Substitutions in a nanobody against an HTH rpiR-type domain

An asparagine sits on a helix of this target, next to a methionine, offering an amide that can both donate and accept hydrogen bonds. The target is an HTH rpiR-type domain-containing protein from Erysipelotrichaceae, possibly just one domain of it, and the binder is a nanobody of 118 residues. All structures and outcomes here were predicted computationally, and none was tested by experiment.

Target sequence: MYILDRLTTVFMNSYPGASSYQISAFLLKNQHKSITLTDVQLDNKISKATLVRFSQAGGFSCFPAMLRALKTEI

Starting nanobody: EVQLVESGGGLVQPGGSLTLSCAASGSTFSLYNFAWYRQAPGKKRELVAGINIGGHIIYMDSVKGRFTISRDNAKNSVYLQMNSLRAEDTAVYYCAANPRGRSDRFYWGQGTLVTVSS

Predicted structure:
């Protein structure tokens, strides 16, 4: 399954206010833009540790690795 | 499990409108999240809009205000109303379904072509 499709399922199954909702929504809305870890943290007030946990649930070692994979896929 | 059939695609002029339909069968419709994706020739597939079981909706910025996604549980159907169409909206549009709680399952229709040309 492509990372974009997985992000969509995370968004669809998350409640508003959960970090998973905020992270997935931000990535989906900005899928055509160059995005860094700092961009996500500043726009959503989400800790680096939360981004790492989100990335590891998706099978990535860290958030930048997930972003690189997503950018290559798109 | 779920089978999806899109319809309603066609040729329209810029500024025109078109309604896409997605009929779902083979499973309990109300247990699925739905999305519309599109793929323009020579481009990667992109999300257009999504609607979850609870009725929460997301739109990509490029279509917000012009497109409306909806679901009708009684008719087992998902719709995409497309208004103010532009040439850049030309693509094959796909209906996609995700059963609640199954992040590893995503079902696709065969797609319906929308061409926006003067």

Residues are numbered sequentially along each chain, without an antibody numbering scheme. That asparagine, target N13, began hydrogen-bonded to binder N33 in CDR1 and to N98 and the G101 backbone in CDR3, the CDRs being the nanobody's variable loops. In CDR2, I58 lay against target F11, A25, L28 and K29, while the framework supplied a salt bridge from R45 to target D5. Each variant was made from the best design so far and compared with it.

The first substitution was F to L at position 106 in CDR3, where the phenylalanine had rested on target D5, T8 and T9. The variant was predicted to associate with the target more readily than the start, and it was carried forward. Leucine kept the contacts with D5 and T9, binder Y37 now packed against target T8, and the backbones of binder L47 and D61 gained hydrogen bonds to target Q31 and K29. A smaller nonpolar side chain may have let the framework settle closer.

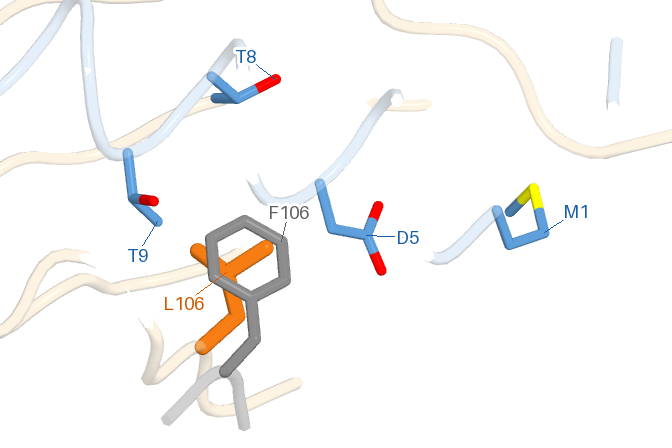
F to L at position 106, with the old side chain in gray, the new one in orange, and target M1, D5, T8 and T9 in blue. Each close-up shows one of several predicted models, with close polar atoms joined by dashes; the text goes by what most predictions agree on, which may be fewer bonds.

Next came L to K at position 106, replacing the leucine that lay against target D5 and T9. Predicted binding dropped sharply, and leucine stayed. The complex could not be modeled reliably, so the lysine's contacts are unknown. Pairing a positive charge with D5 sounds attractive, but binder R45 already did so, and partly burying another charge may have been costly.

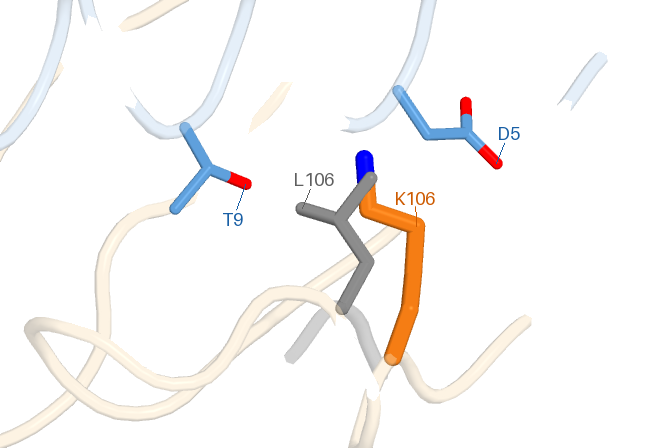
L to K at position 106, beside target D5 and T9.

The same leucine, with its contacts to target D5 and T9, was changed in L to Q at position 106. The modeled complex suggested looser binding, and the substitution was set aside. Glutamine only grazed target M1, D5 and T9, and binder Y37 lost its hydrogen bond to D5. Together, these variants imply that the position suits a nonpolar side chain of moderate size.

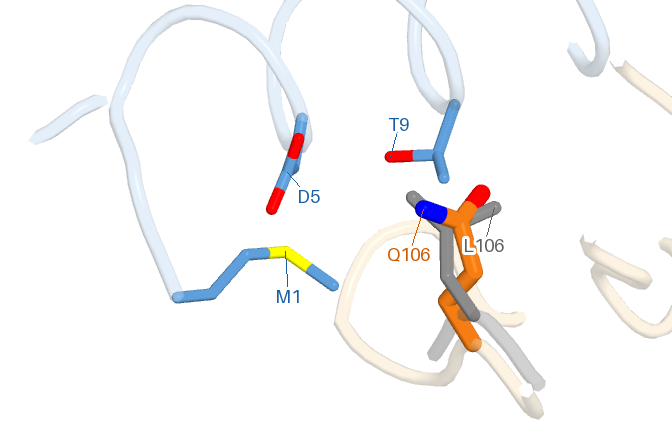
L to Q at position 106, with target M1, D5 and T9.

In CDR1, F to S at position 34 replaced a ring that scarcely reached target M12. Computed affinity decreased as a result, so phenylalanine remained. Serine made just as little contact, while hydrogen bonds from binder Y37 to target D5 and from binder D61 to target K29 disappeared. This position usually faces a nanobody's core, so the ring probably supported the binding surface from behind.

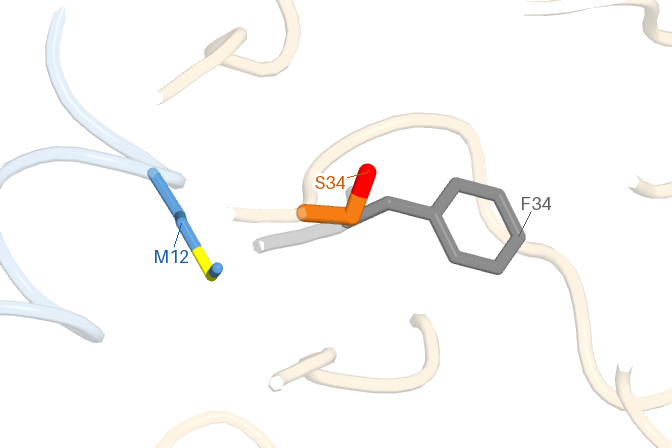
F to S at position 34, near target M12.

In CDR3, N to T at position 98 altered a residue that touched target T9 and M12 and hydrogen-bonded to N13. After this substitution the binder was expected to bind more loosely, and asparagine was kept. No dependable structure emerged. Threonine is polar too, but it is shorter and branched near the backbone, and it may not have reached N13.

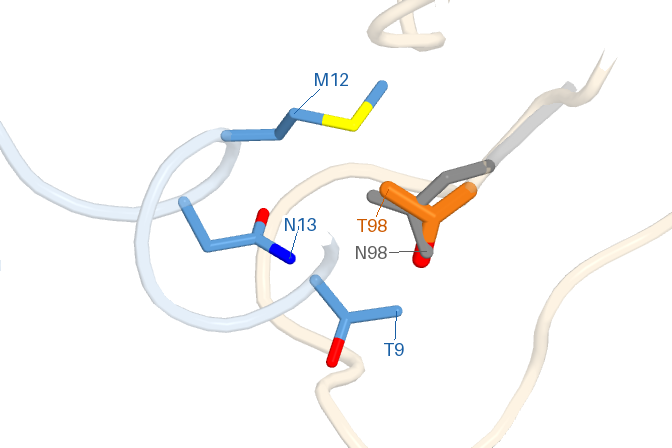
N to T at position 98, with target T9, M12 and N13.

The substitution N to V at position 33 changed the CDR1 residue that leaned on target M12 and hydrogen-bonded to N13. With it applied, predicted binding was reduced, and the variant was dropped. The binder's placement was uncertain, but valine's side chain cannot form hydrogen bonds, making the loss of the link to N13 a plausible cause.

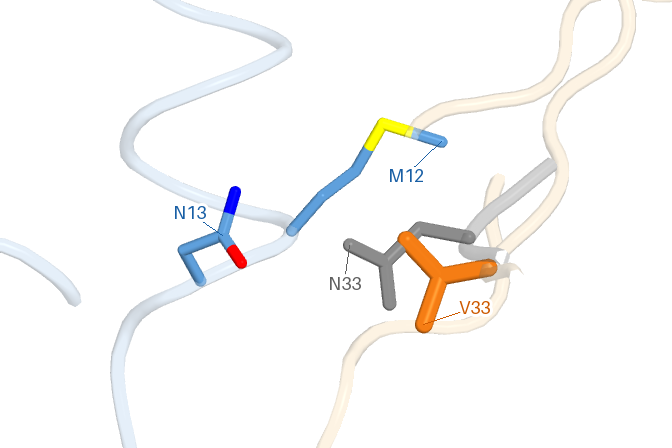
N to V at position 33, beside target M12 and N13.

In CDR2, N to F at position 52 put an aromatic ring where asparagine had contacted target M12. This variant was predicted to associate less readily than the best design so far and was not kept. The ring found target F11 and Y21, but the binder shifted, losing the hydrogen bonds from its N33 to target N13 and from its Y37 to target D5. The new aromatic packing apparently did not repay that disruption.

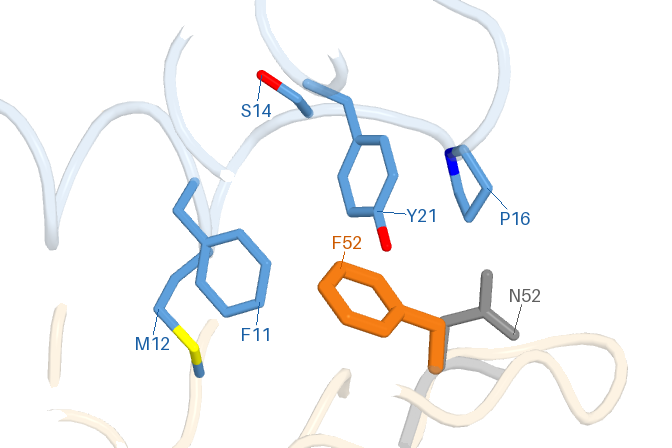
N to F at position 52, with the earlier binder overlaid on the new pose, near target F11, M12 and Y21.

Back in CDR3, S to L at position 103 changed a residue whose backbone hydrogen-bonded to target T9. Predicted binding rose, and this became the best design so far. Leucine preserved the backbone bond and added packing against target T9, V10 and N13. The gain probably came from covering more of the helix, including the nonpolar V10, without giving up existing contacts.

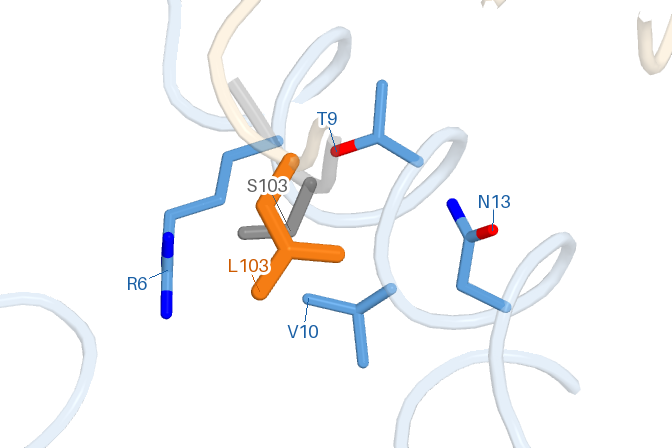
S to L at position 103, with target R6, T9, V10 and N13.

One variant combined H to N at position 56 in CDR2 with R to D at position 102 and R to K at position 105 in CDR3. The histidine had rested on target P16, while R102 only brushed target T9 and N13, and R105 target M1 and T9. The modeled complex suggested tighter binding, and all three were carried forward. Binder N56 now met target Y21, while D102 and K105 stayed at the margin. Binder N52 gained a hydrogen bond to the backbone of target M12, and binder D104 a salt bridge with target R6. A less positive CDR3 may have approached R6 more easily, but no single substitution can be credited.

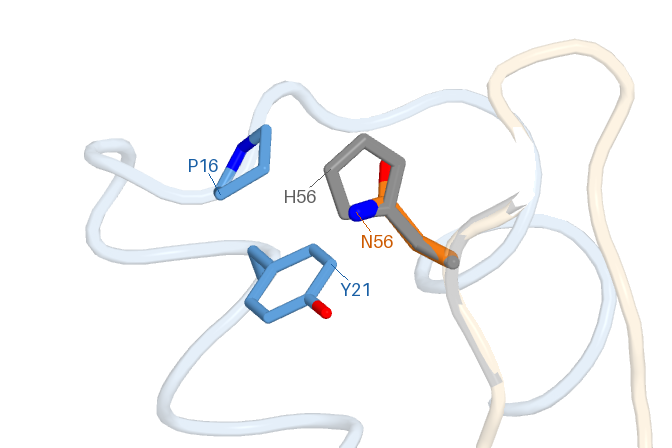
H to N at position 56, with target P16 and Y21.

Another combined N to I at position 33, G to Y at position 101 and L to R at position 103. Binder N33 had touched target M12 and, like the G101 backbone, bonded to target N13, while L103 by now covered target R6, T9, V10 and N13. As a result, computed affinity decreased greatly, and none was retained. There was no trustworthy model of the complex. Disturbing the partners of N13 or placing a positive charge near R6 could each have hurt, and their effects cannot be separated.

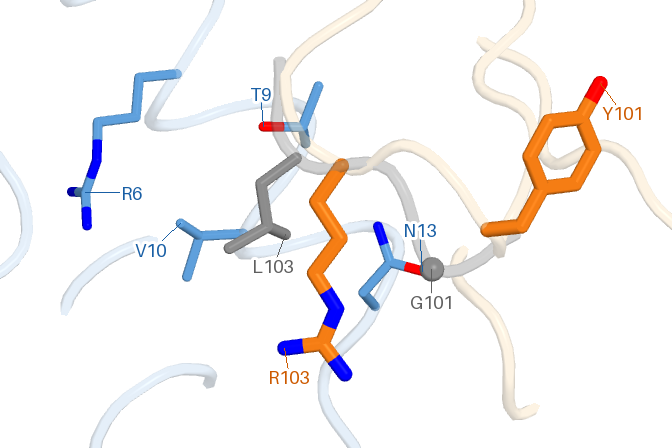
L to R at position 103 and G to Y at position 101, with target R6, T9, V10 and N13.

Within CDR3, R to A at position 100, D to S at position 102 and L to T at position 103 were made together. The arginine had skimmed target N13 and the aspartate T9 and N13, whereas the leucine lay across R6, T9, V10 and N13. Afterward the binder was expected to bind more loosely, so the set was discarded. Binder A100 remained peripheral and the S102 backbone bonded to target N13. Binder T103 kept the backbone bond to target T9 but packed only against T9 and V10, and the salt bridge from binder D104 to target R6 vanished. Reduced coverage of the helix is a possible cause, though the threonine was not tested alone.

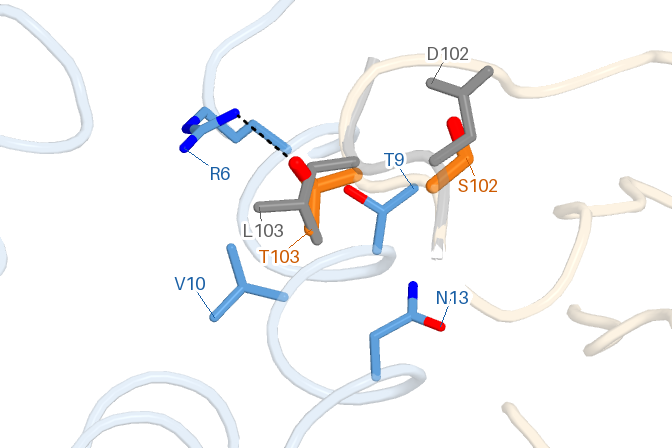
L to T at position 103 and D to S at position 102, with target R6, T9, V10 and N13.

The substitution N to F at position 98 replaced the asparagine that contacted target T9 and hydrogen-bonded to N13. With it in place, predicted binding was greatly reduced, and asparagine stayed. The ring lay against target T8 and T9 with no bond to N13, and binder Y37 lost its packing with target L4 and T8 and its bond to D5. As with threonine, the missing amide may have mattered, here compounded by bulk.

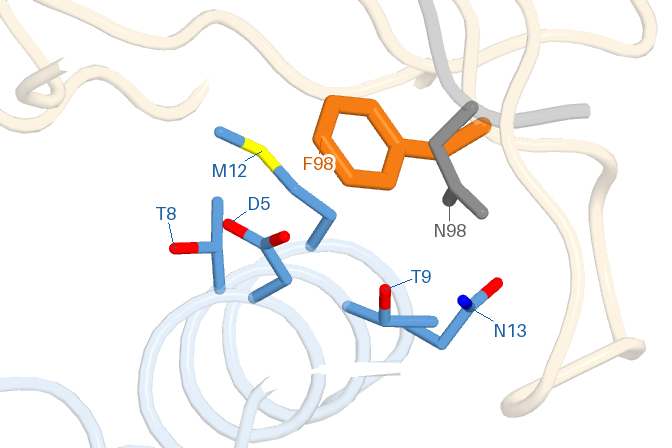
N to F at position 98, with target D5, T8, T9, M12 and N13.

In CDR1, A to V at position 35 enlarged a residue in faint contact with target T8 and M12. The variant was predicted to associate less readily, and alanine was retained. Valine packed against target T8, as did binder L47, and no contact was lost elsewhere. The contacts do not explain this outcome.

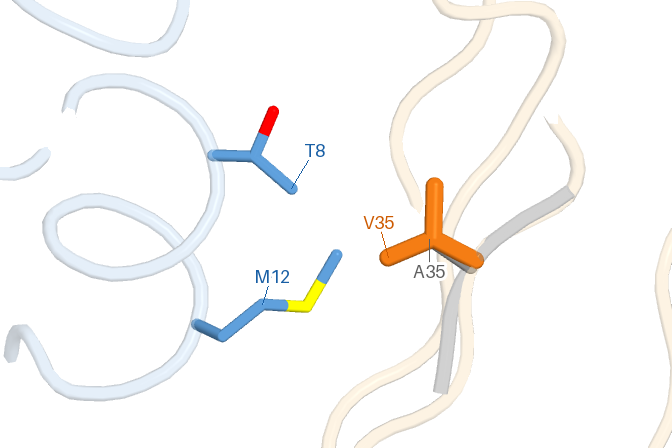
A to V at position 35, near target T8 and M12.

In CDR2, N to W at position 56 replaced the asparagine lying against target Y21. Predicted binding dropped steeply, and the variant was set aside. Tryptophan met target Y15 and P16 instead. Some contacts formed elsewhere, but binder Y37 lost its packing with target L4 and T8, and binder K44 with target I74. Accommodating so large a ring may have unsettled the framework's fit.

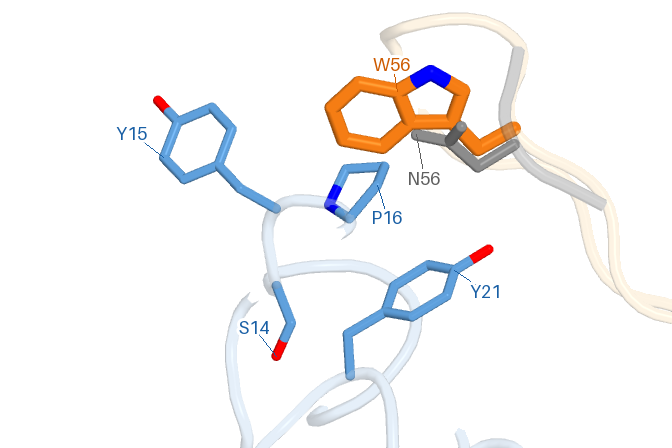
N to W at position 56, with target S14, Y15, P16 and Y21.

The substitution N to D at position 98 exchanged an amide for a carboxylate in the residue touching target T9 and bonded to N13. The modeling suggested far looser binding, so asparagine again remained. No reliable arrangement of the two proteins was found. Aspartate has nearly the same shape, but it is charged and its side chain cannot donate a hydrogen bond. Alongside threonine and phenylalanine, this points to a need for the neutral amide.

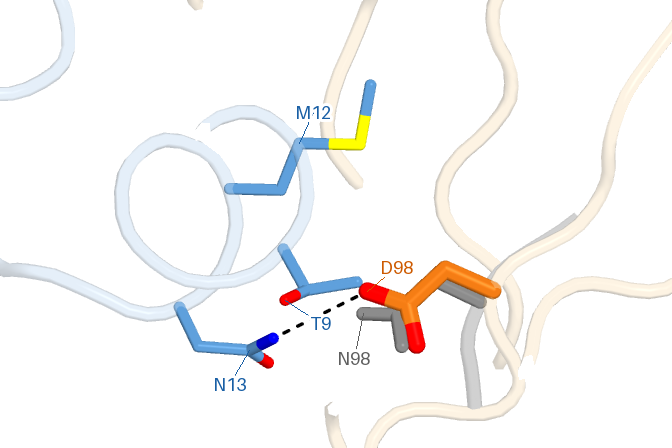
N to D at position 98, with target T9, M12 and N13.

In CDR3, G to S at position 101 added a side chain to a residue that bonded to target N13 through its backbone. Computed affinity decreased greatly as a result, and glycine was kept. The backbone bond survived, but binder Y37 lost packing with target L4 and T8, and binder K44 with target E73. The local contacts offer no explanation, although glycine may permit a loop shape that serine strains.

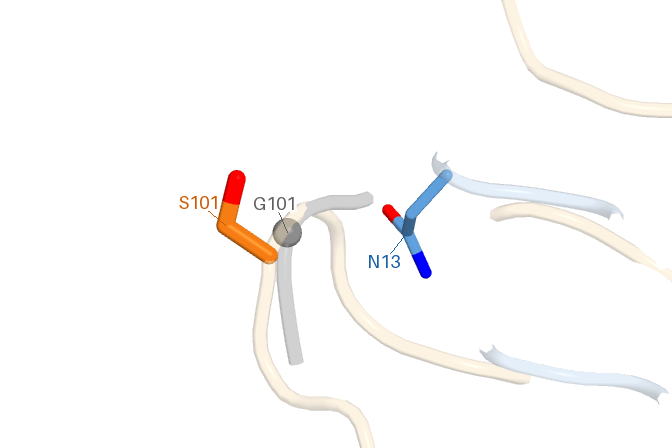
G to S at position 101, beside target N13.

In CDR2, G to L at position 50 changed a residue that hardly touched target M12. After this substitution the binder was expected to bind much more loosely, and glycine stayed. Leucine reached target F11 and M12, but binder Y37 lost packing with target L4 and T8, and binder K44 with target E73. The added side chain may have acted as a wedge between surfaces that otherwise sat close.

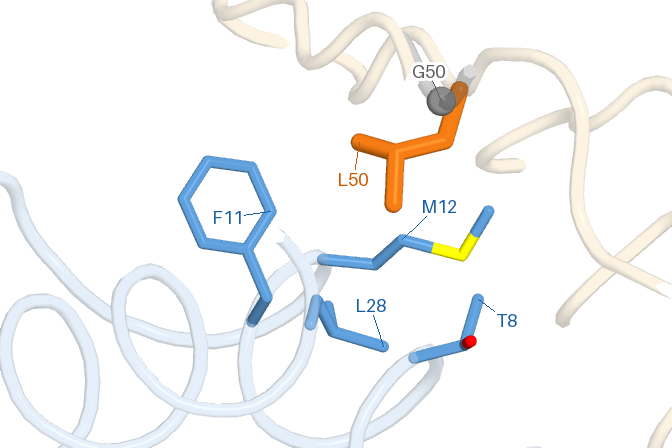
G to L at position 50, with target T8, F11, M12 and L28.

The substitution N to V at position 33 was then repeated in the updated design, where the asparagine still touched target M12 and bonded to N13. With it applied, predicted binding was reduced, and it was not adopted. This time the contacts could be read: valine kept M12 but made no bond to N13, supporting the earlier inference. Binder N52 also moved its hydrogen bond from the backbone of target M12 to that of S14.

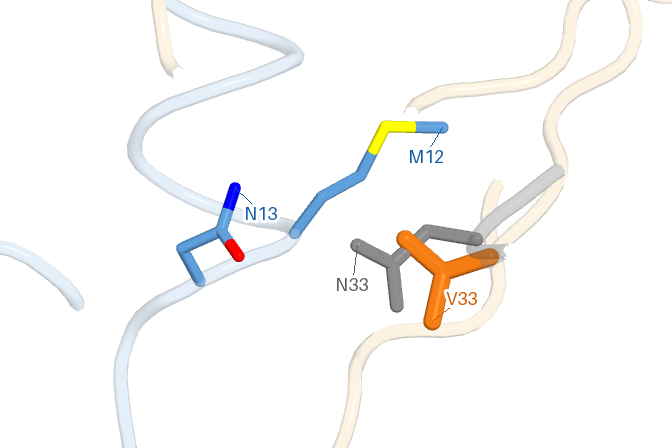
N to V at position 33, with target M12 and N13.

The best design overall carried H to N at position 56, R to D at position 102, S to L at position 103, R to K at position 105 and F to L at position 106. It was predicted to bind far better than the start, and its interface was modeled with confidence.

Final nanobody: EVQLVESGGGLVQPGGSLTLSCAASGSTFSLYNFAWYRQAPGKKRELVAGINIGGNIIYMDSVKGRFTISRDNAKNSVYLQMNSLRAEDTAVYYCAANPRGDLDKLYWGQGTLVTVSS

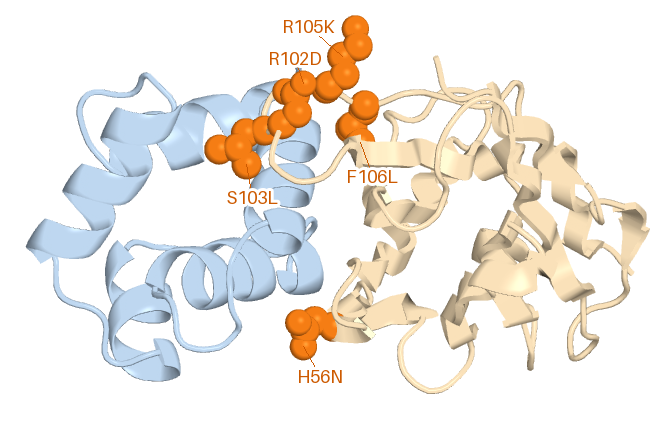
The whole final complex, with the target in pale blue, the binder in pale orange and the side chains that differ from the start as orange spheres.

The predictions favor a binder that surrounds target N13 with hydrogen bonds, from asparagines at positions 33 and 98 and the backbone of a glycine at 101. They favor leucines at 103 and 106 to cover the helix around target T9. The preferred design also had asparagine at 56 against target Y21 and a less positive CDR3 whose D104 paired with target R6, although these features arrived together. Binder Y37, K44, R45, E46, L47, I58 and D61 carried much of the remaining interface, but were never varied.

The predictions disfavor lysine or glutamine at binder position 106, a charge at 98, large rings at 52, 56 or 98, added bulk at 35, 50 or 101, and loss of the phenylalanine at 34. Larger side chains often gained a local contact while Y37 lost its hold on the target, so a new contact is best judged by what happens across the whole interface.